# Substitutions in a minibinder designed against GABARAPL1

The target is gamma-aminobutyric acid receptor-associated protein-like 1 (GABARAPL1).

Target sequence: MKFQYKEDHPFEYRKKEGEKIRKKYPDRVPVIVEKAPKARVPDLDKRKYLVPSDLTVGQFYFLIRKRIHLRPEDALFFFVNNTIPPTSATMGQLYEDNHEEDYFLYVAYSDESVYGKKKALQDRAAGLAGGSFRHV

Starting binder sequence: EEDEEVEVPPSQRRRVLRALRLDLEEHEVQRIVLRRRRVGGERFVEAQVTTEDGDSFWIILRDSWDEILRQ

All structures and binding outcomes described here come from computation, not from experiment.

## 1. F44I

The F44I variant scores far below the starting design, which serves as the first reference. Binder F44, in strand 3, rests against target L55 and Q59; with isoleucine there, the binder cannot be placed reliably on the target. The smaller, β-branched side chain probably fails to cover the surface that the ring reaches.

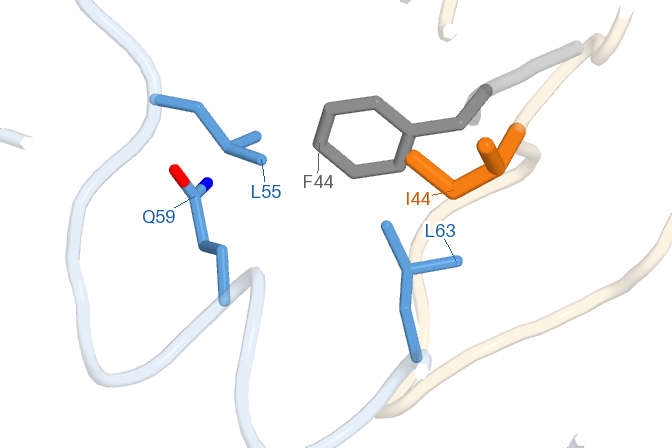
F44I near target L55, Q59 and L63, with the old side chain in gray, the new one in orange and target residues in blue. In every panel, a dashed line is a polar contact in that particular model; the discussion ignores those that don't recur across predictions.

## 2. S56D/R62L

With S56D/R62L, the score falls far below the reference. In binder strand 4, S56 lies against target K46, while R62 forms a salt bridge with target D54 and hydrogen-bonds to its backbone. The variant's pose is uncertain. Leucine cannot supply these polar interactions, a plausible cost, although S56D may also contribute.

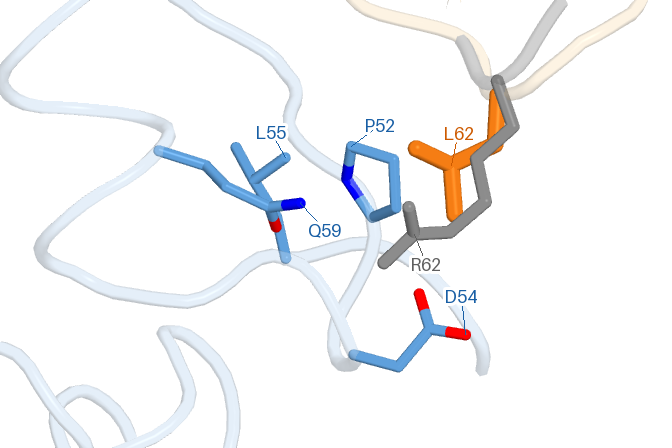
R62L beside target P52, D54, L55 and Q59.

## 3. R21A/E42D

R21A/E42D scores below the reference. Binder loop residue R21 has a salt bridge to target D27 and a backbone hydrogen bond to target Y25, whereas alanine only grazes target Y25 and R28. Binder D23 also loses its salt bridge to target K24. Because D42 keeps the hydrogen bond that E42 makes to target Q59, the loop change is the likelier cause.

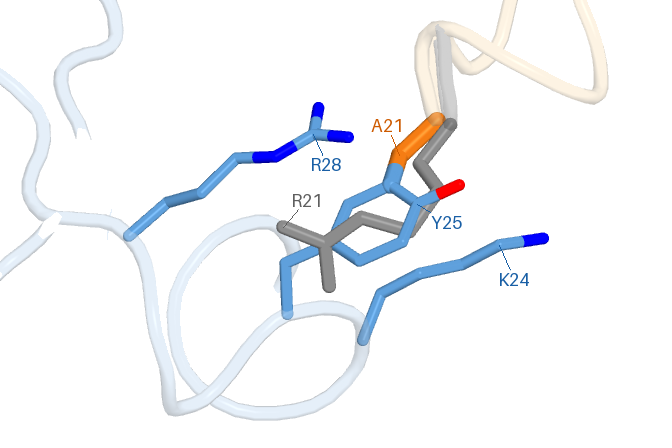
R21A near target K24, Y25 and R28, with the old binder superposed on the new pose.

## 4. L20D/I60S

Combining L20D/I60S puts the score far below the reference. Binder I60 sits among target Y49, V51, P52, F60 and L63 and pairs its backbone with target L50, while binder L20 makes a backbone hydrogen bond to target R28. No dependable pose emerges for the variant. Serine would presumably leave the hydrophobic pocket underfilled, but its effect is not separated from that of L20D.

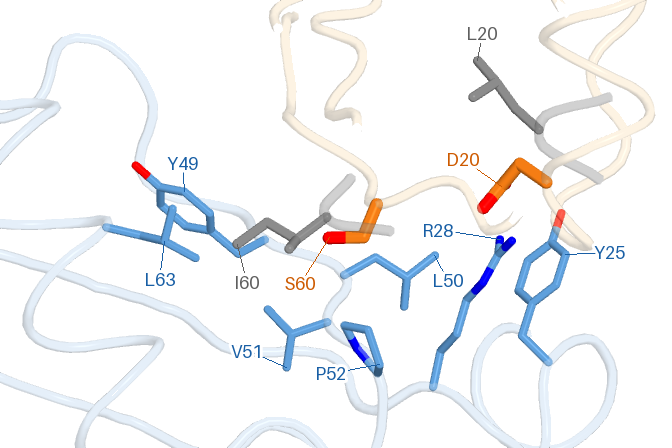
L20D/I60S laid onto the earlier design's pose, with target Y25, R28, Y49, L50, V51, P52 and L63.

## 5. R37K/I60T

The R37K/I60T variant also scores far below the reference. Binder R37, in strand 2, lies along target L63 and K66, and I60 occupies the neighboring pocket. The new placement is too uncertain to interpret. Lysine preserves the charge, whereas threonine brings a hydroxyl into nonpolar surroundings, again suggesting, without isolating it, a need for hydrophobic bulk at position 60.

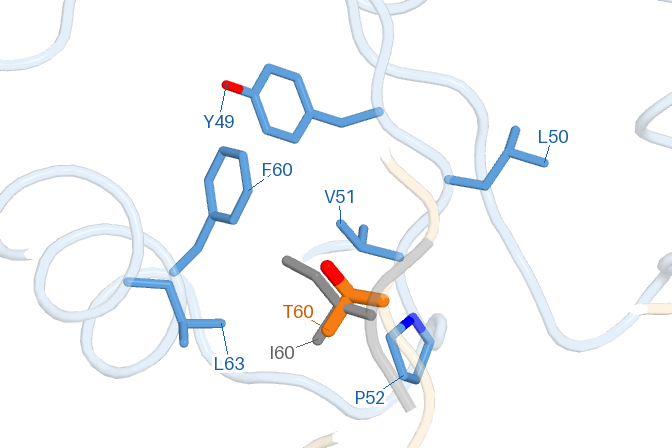
I60T among target Y49, L50, V51, P52, F60 and L63.

## 6. R21D/R38E

For R21D/R38E, the score is below the reference. Binder position 38 keeps its backbone hydrogen bond to target K66 despite the charge reversal. Binder D21, however, loses the arginine's bonds to target Y25 and D27 and only brushes Y25 and R28. An acid may be poorly suited to a site near the target's D27 carboxylate.

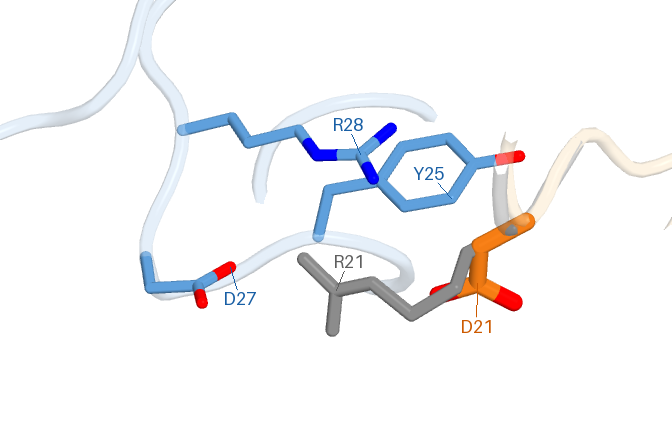
R21D alongside target Y25, D27 and R28.

## 7. Q48S/T50D

Q48S/T50D scores far above the reference and takes its place. Before the change, binder Q48 only skims target D45 and K46, and T50 has no persistent contact. Now S48 hydrogen-bonds to target K46 and D50 forms a salt bridge with it. Further hydrogen bonds appear from binder S56 to target K46 and from binder W58 to target D45. Surrounding the lysine with short polar and acidic side chains probably explains the gain, though the credit belongs to the pair.

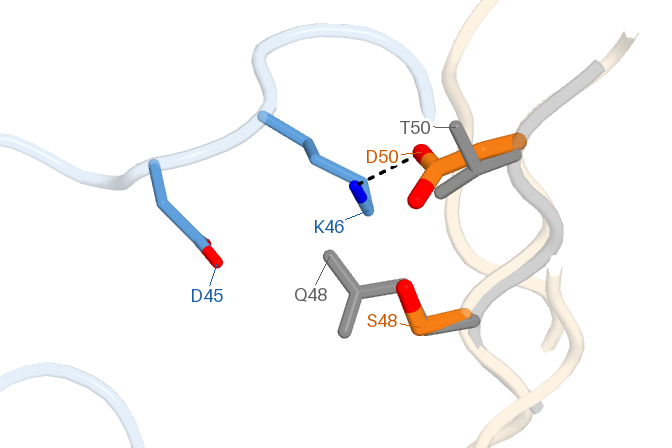
Q48S/T50D next to target D45 and K46.

## 8. F57Q

The single substitution F57Q scores far below the new reference. Both side chains lie against target K48, but the variant loses the salt bridge from binder E1 to target K66 and the hydrogen bond from binder S56 to target K46. The contacts alone do not explain so large a drop; an aromatic ring may cover the lysine's aliphatic stem better than an amide does.

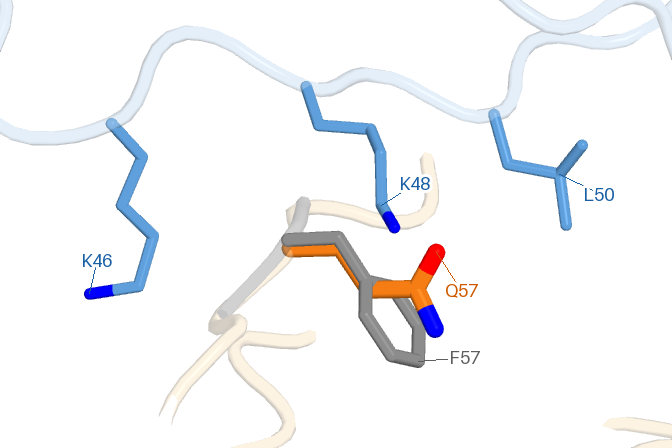
F57Q with target K46, K48 and L50.

## 9. R21G

R21G yields a score below the reference. Glycine makes a backbone hydrogen bond to target Y25 in place of one to R28, and the salt bridge to target D27 disappears. Binder E1, S56 and W58 also lose polar contacts. Arginine is thus preferred over glycine here, perhaps for its charge or because glycine loosens the loop.

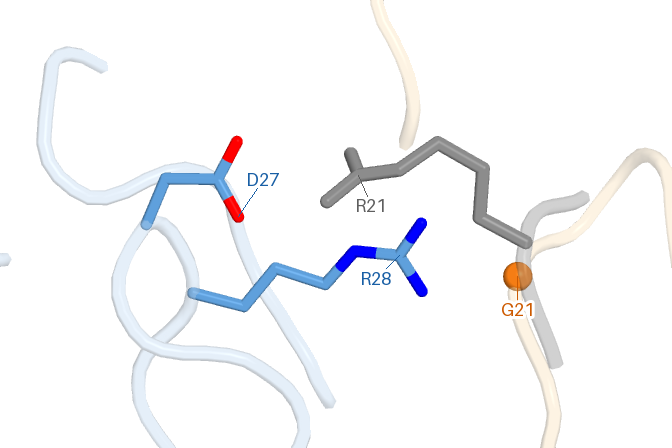
R21G near target D27 and R28.

## 10. V39E/D50E

Together, V39E/D50E score below the reference. Binder V39 touches target F62 and L63, but glutamate retains only F62, and its charge seems ill matched to this nonpolar patch. Binder E50 keeps the salt bridge to target K46, although the nearby hydrogen bonds from binder S56 and W58 to target K46 and D45 are lost. Either substitution could be responsible.

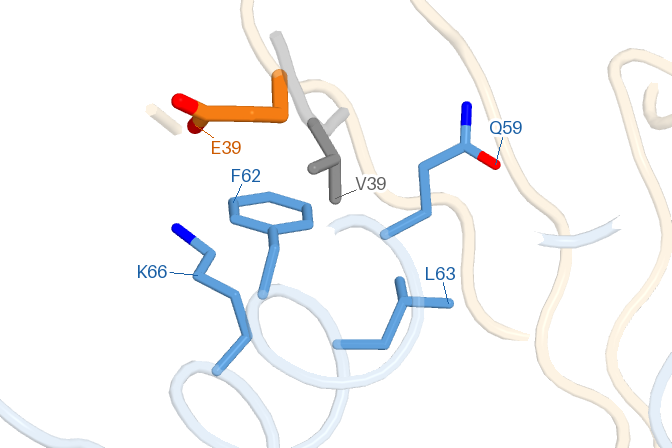
V39E beside target Q59, F62, L63 and K66.

## 11. S48F/R62M

S48F/R62M drops the score far below the reference. Binder F48 leans on target K46 and R67 but gives up the serine's hydrogen bond to K46, and M62 loses the arginine's hold on target D54. Other losses include the salt bridge from binder E46 to target R67. The added nonpolar contact apparently does not repay the missing polar interactions.

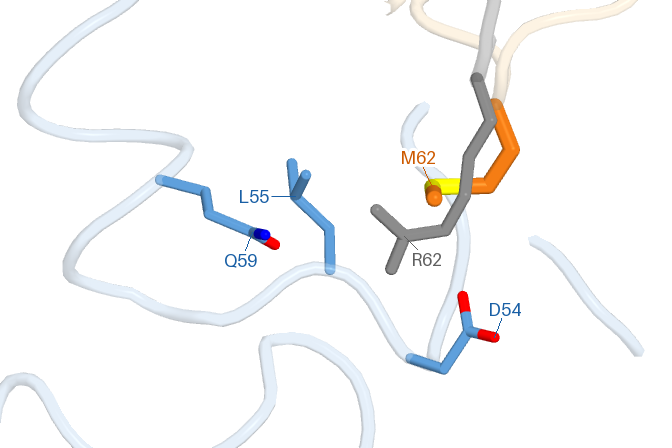
R62M with target D54, L55 and Q59.

## 12. D55N

D55N scores about level with the reference and is not carried forward. Binder D55 forms a salt bridge with target K48 but also sits near the negatively charged target E17. Asparagine hydrogen-bonds to both, so losing an attraction and relieving a repulsion may roughly cancel.

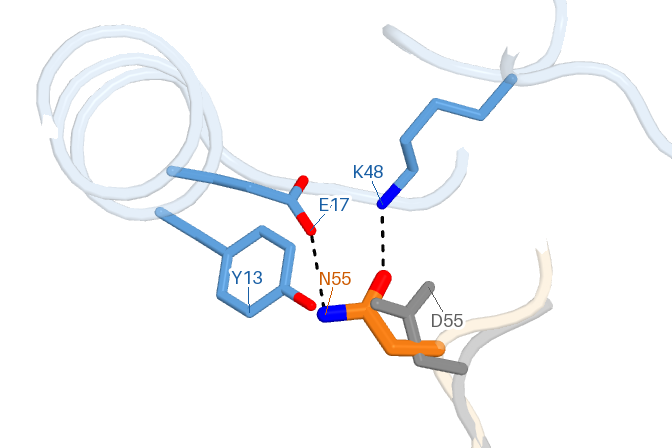
D55N near target Y13, E17 and K48.

## 13. L20Y/W58E

The L20Y/W58E variant scores below the reference. Binder Y20 keeps the backbone hydrogen bond to target R28. Binder E58 preserves the backbone pairing with target K48 and L50 and trades the tryptophan's hydrogen bond to target D45 for a salt bridge to R67. Elsewhere, binder R37 and F44 lose contact with target K66 and Q59, respectively. These losses may outweigh the new charge pair, but cannot be assigned to either substitution.

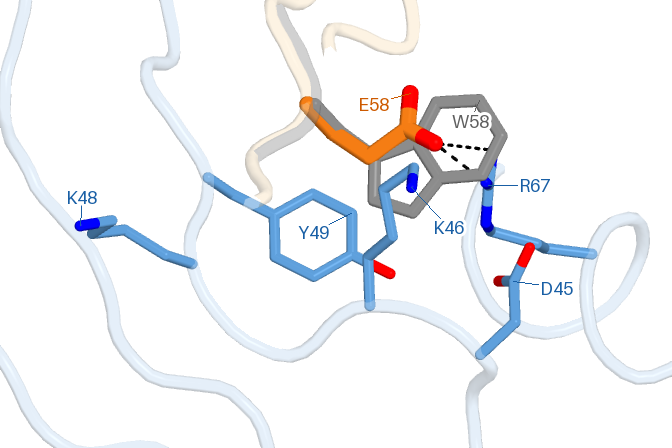
W58E among target D45, K46, K48, Y49 and R67.

## 14. S56E/F57A

With S56E/F57A, the design scores far below the reference. Binder E56 replaces a hydrogen bond to target K46 with a salt bridge, and A57 still touches target K48, though with a much smaller side chain. Taken with F57Q, this points to loss of the ring as the likely cost.

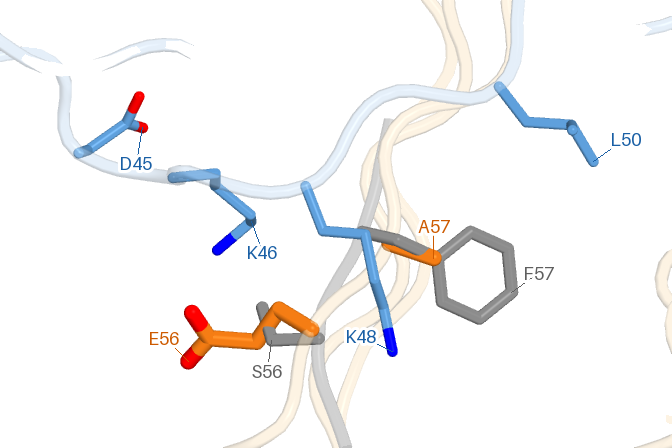
S56E/F57A alongside target D45, K46, K48 and L50.

## 15. R21D/D55H

The score for R21D/D55H lies far below the reference. Binder D21 settles against target Y25 and lacks the salt bridge to target D27. Binder H55 loses the salt bridge to target K48 and makes only marginal contact with target H9. Unlike asparagine, histidine offers no replacement hydrogen bonds here, which may compound the cost of removing R21.

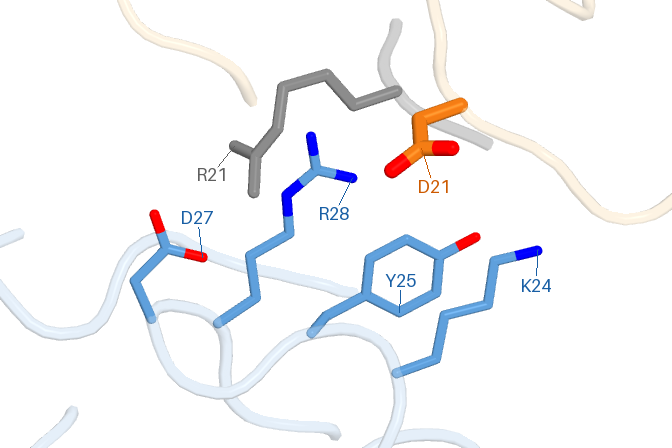
R21D with target K24, Y25, D27 and R28.

## 16. V49W/D50Y

V49W/D50Y scores far below the reference. Binder V49 scarcely reaches target K46, and tryptophan finds no lasting contact. Binder Y50 loses the salt bridge to target K46, and binder S48 loses its hydrogen bond to the same lysine. Although binder F57 gains contact with target I21 and Y49, dismantling the polar network around K46 probably dominates.

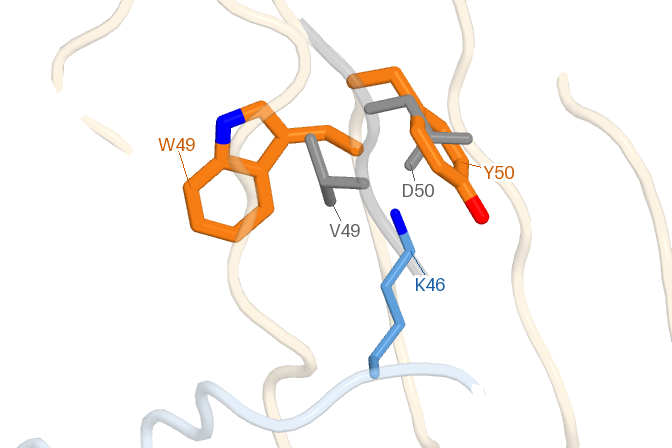
V49W/D50Y next to target K46.

## 17. W58V

W58V scores above the reference and is carried forward. Valine keeps the tryptophan's contacts with target K46, Y49 and R67 and the backbone pairing with K48 and L50, giving up the hydrogen bond to D45. Binder S48 now rests against target K46 and hydrogen-bonds to target R67 instead. A compact, β-branched residue may suit the paired strand and leave room for this rearrangement. The binder's E1 salt bridge and S56 hydrogen bond vanish here too, so their loss alone is unlikely to explain earlier declines.

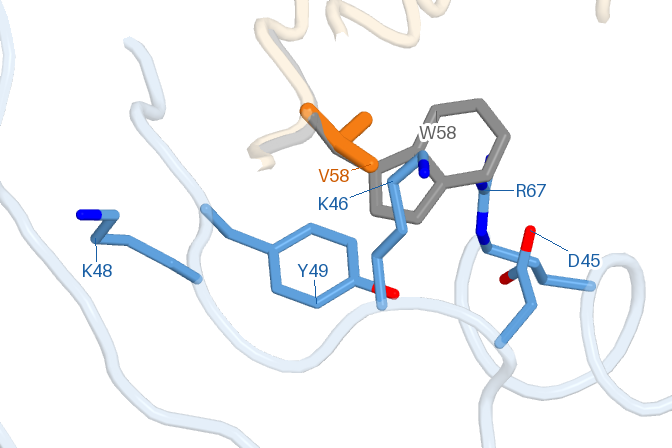
W58V among target D45, K46, K48, Y49 and R67.

## 18. R13F/G40L

R13F/G40L scores on a par with the reference, which is retained. Binder position 13, in the helix, has no consistent target contact as either residue. Binder L40 reaches target Q59 and F62 from a loop where glycine has no stable contact. The contacts do not reveal why this extra packing brings no benefit.

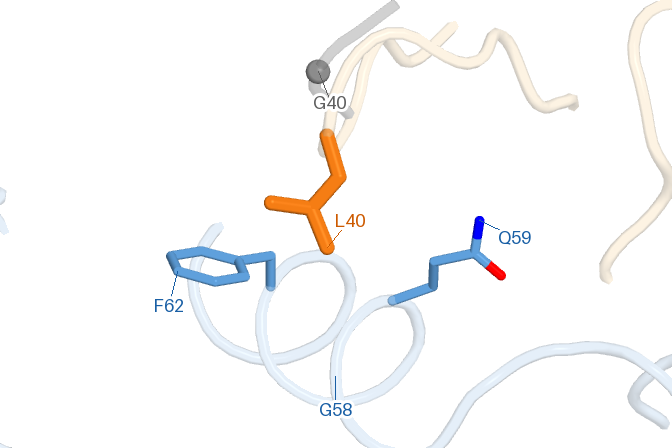
G40L beside target G58, Q59 and F62.

## Final design and target preferences

The best design overall is variant 17, which carries Q48S/T50D/W58V and scores far above the starting design, with a confidently predicted interface.

Final binder sequence: EEDEEVEVPPSQRRRVLRALRLDLEEHEVQRIVLRRRRVGGERFVEASVDTEDGDSFVIILRDSWDEILRQ

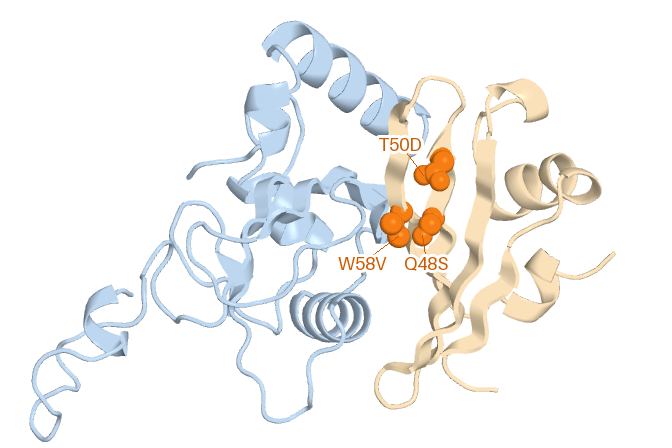
The final complex, with the target in pale blue, the binder in pale orange and the Q48S/T50D/W58V side chains as orange spheres.

The predictions favor a binder strand that pairs with the backbone of target K48 and L50 through positions 58 and 60, with valine preferred over tryptophan at 58. Hydrophobic side chains surround this pairing: binder I60 in the pocket formed by target V51, P52, F60 and L63, F57 against target K48, F44 over target L55 and Q59, and V39 against target F62 and L63. Single substitutions support both phenylalanines, whereas the evidence for I60 and V39 comes from paired changes.

Around this core, predicted binding benefits from complementary polar groups: a small hydroxyl residue at 48 and aspartate at 50 beside target K46, arginine at 62 facing target D54, and aspartate or asparagine at 55 near target K48. Arginine is also favored at 21, although its salt bridge to target D27 is not evident in the final model. The predictions disfavor removing the rings at 44 and 57 and, on the evidence of paired changes, polar residues at 60, an acid at 39, bulky aromatics at 48 or 50, and nonpolar replacements for R62.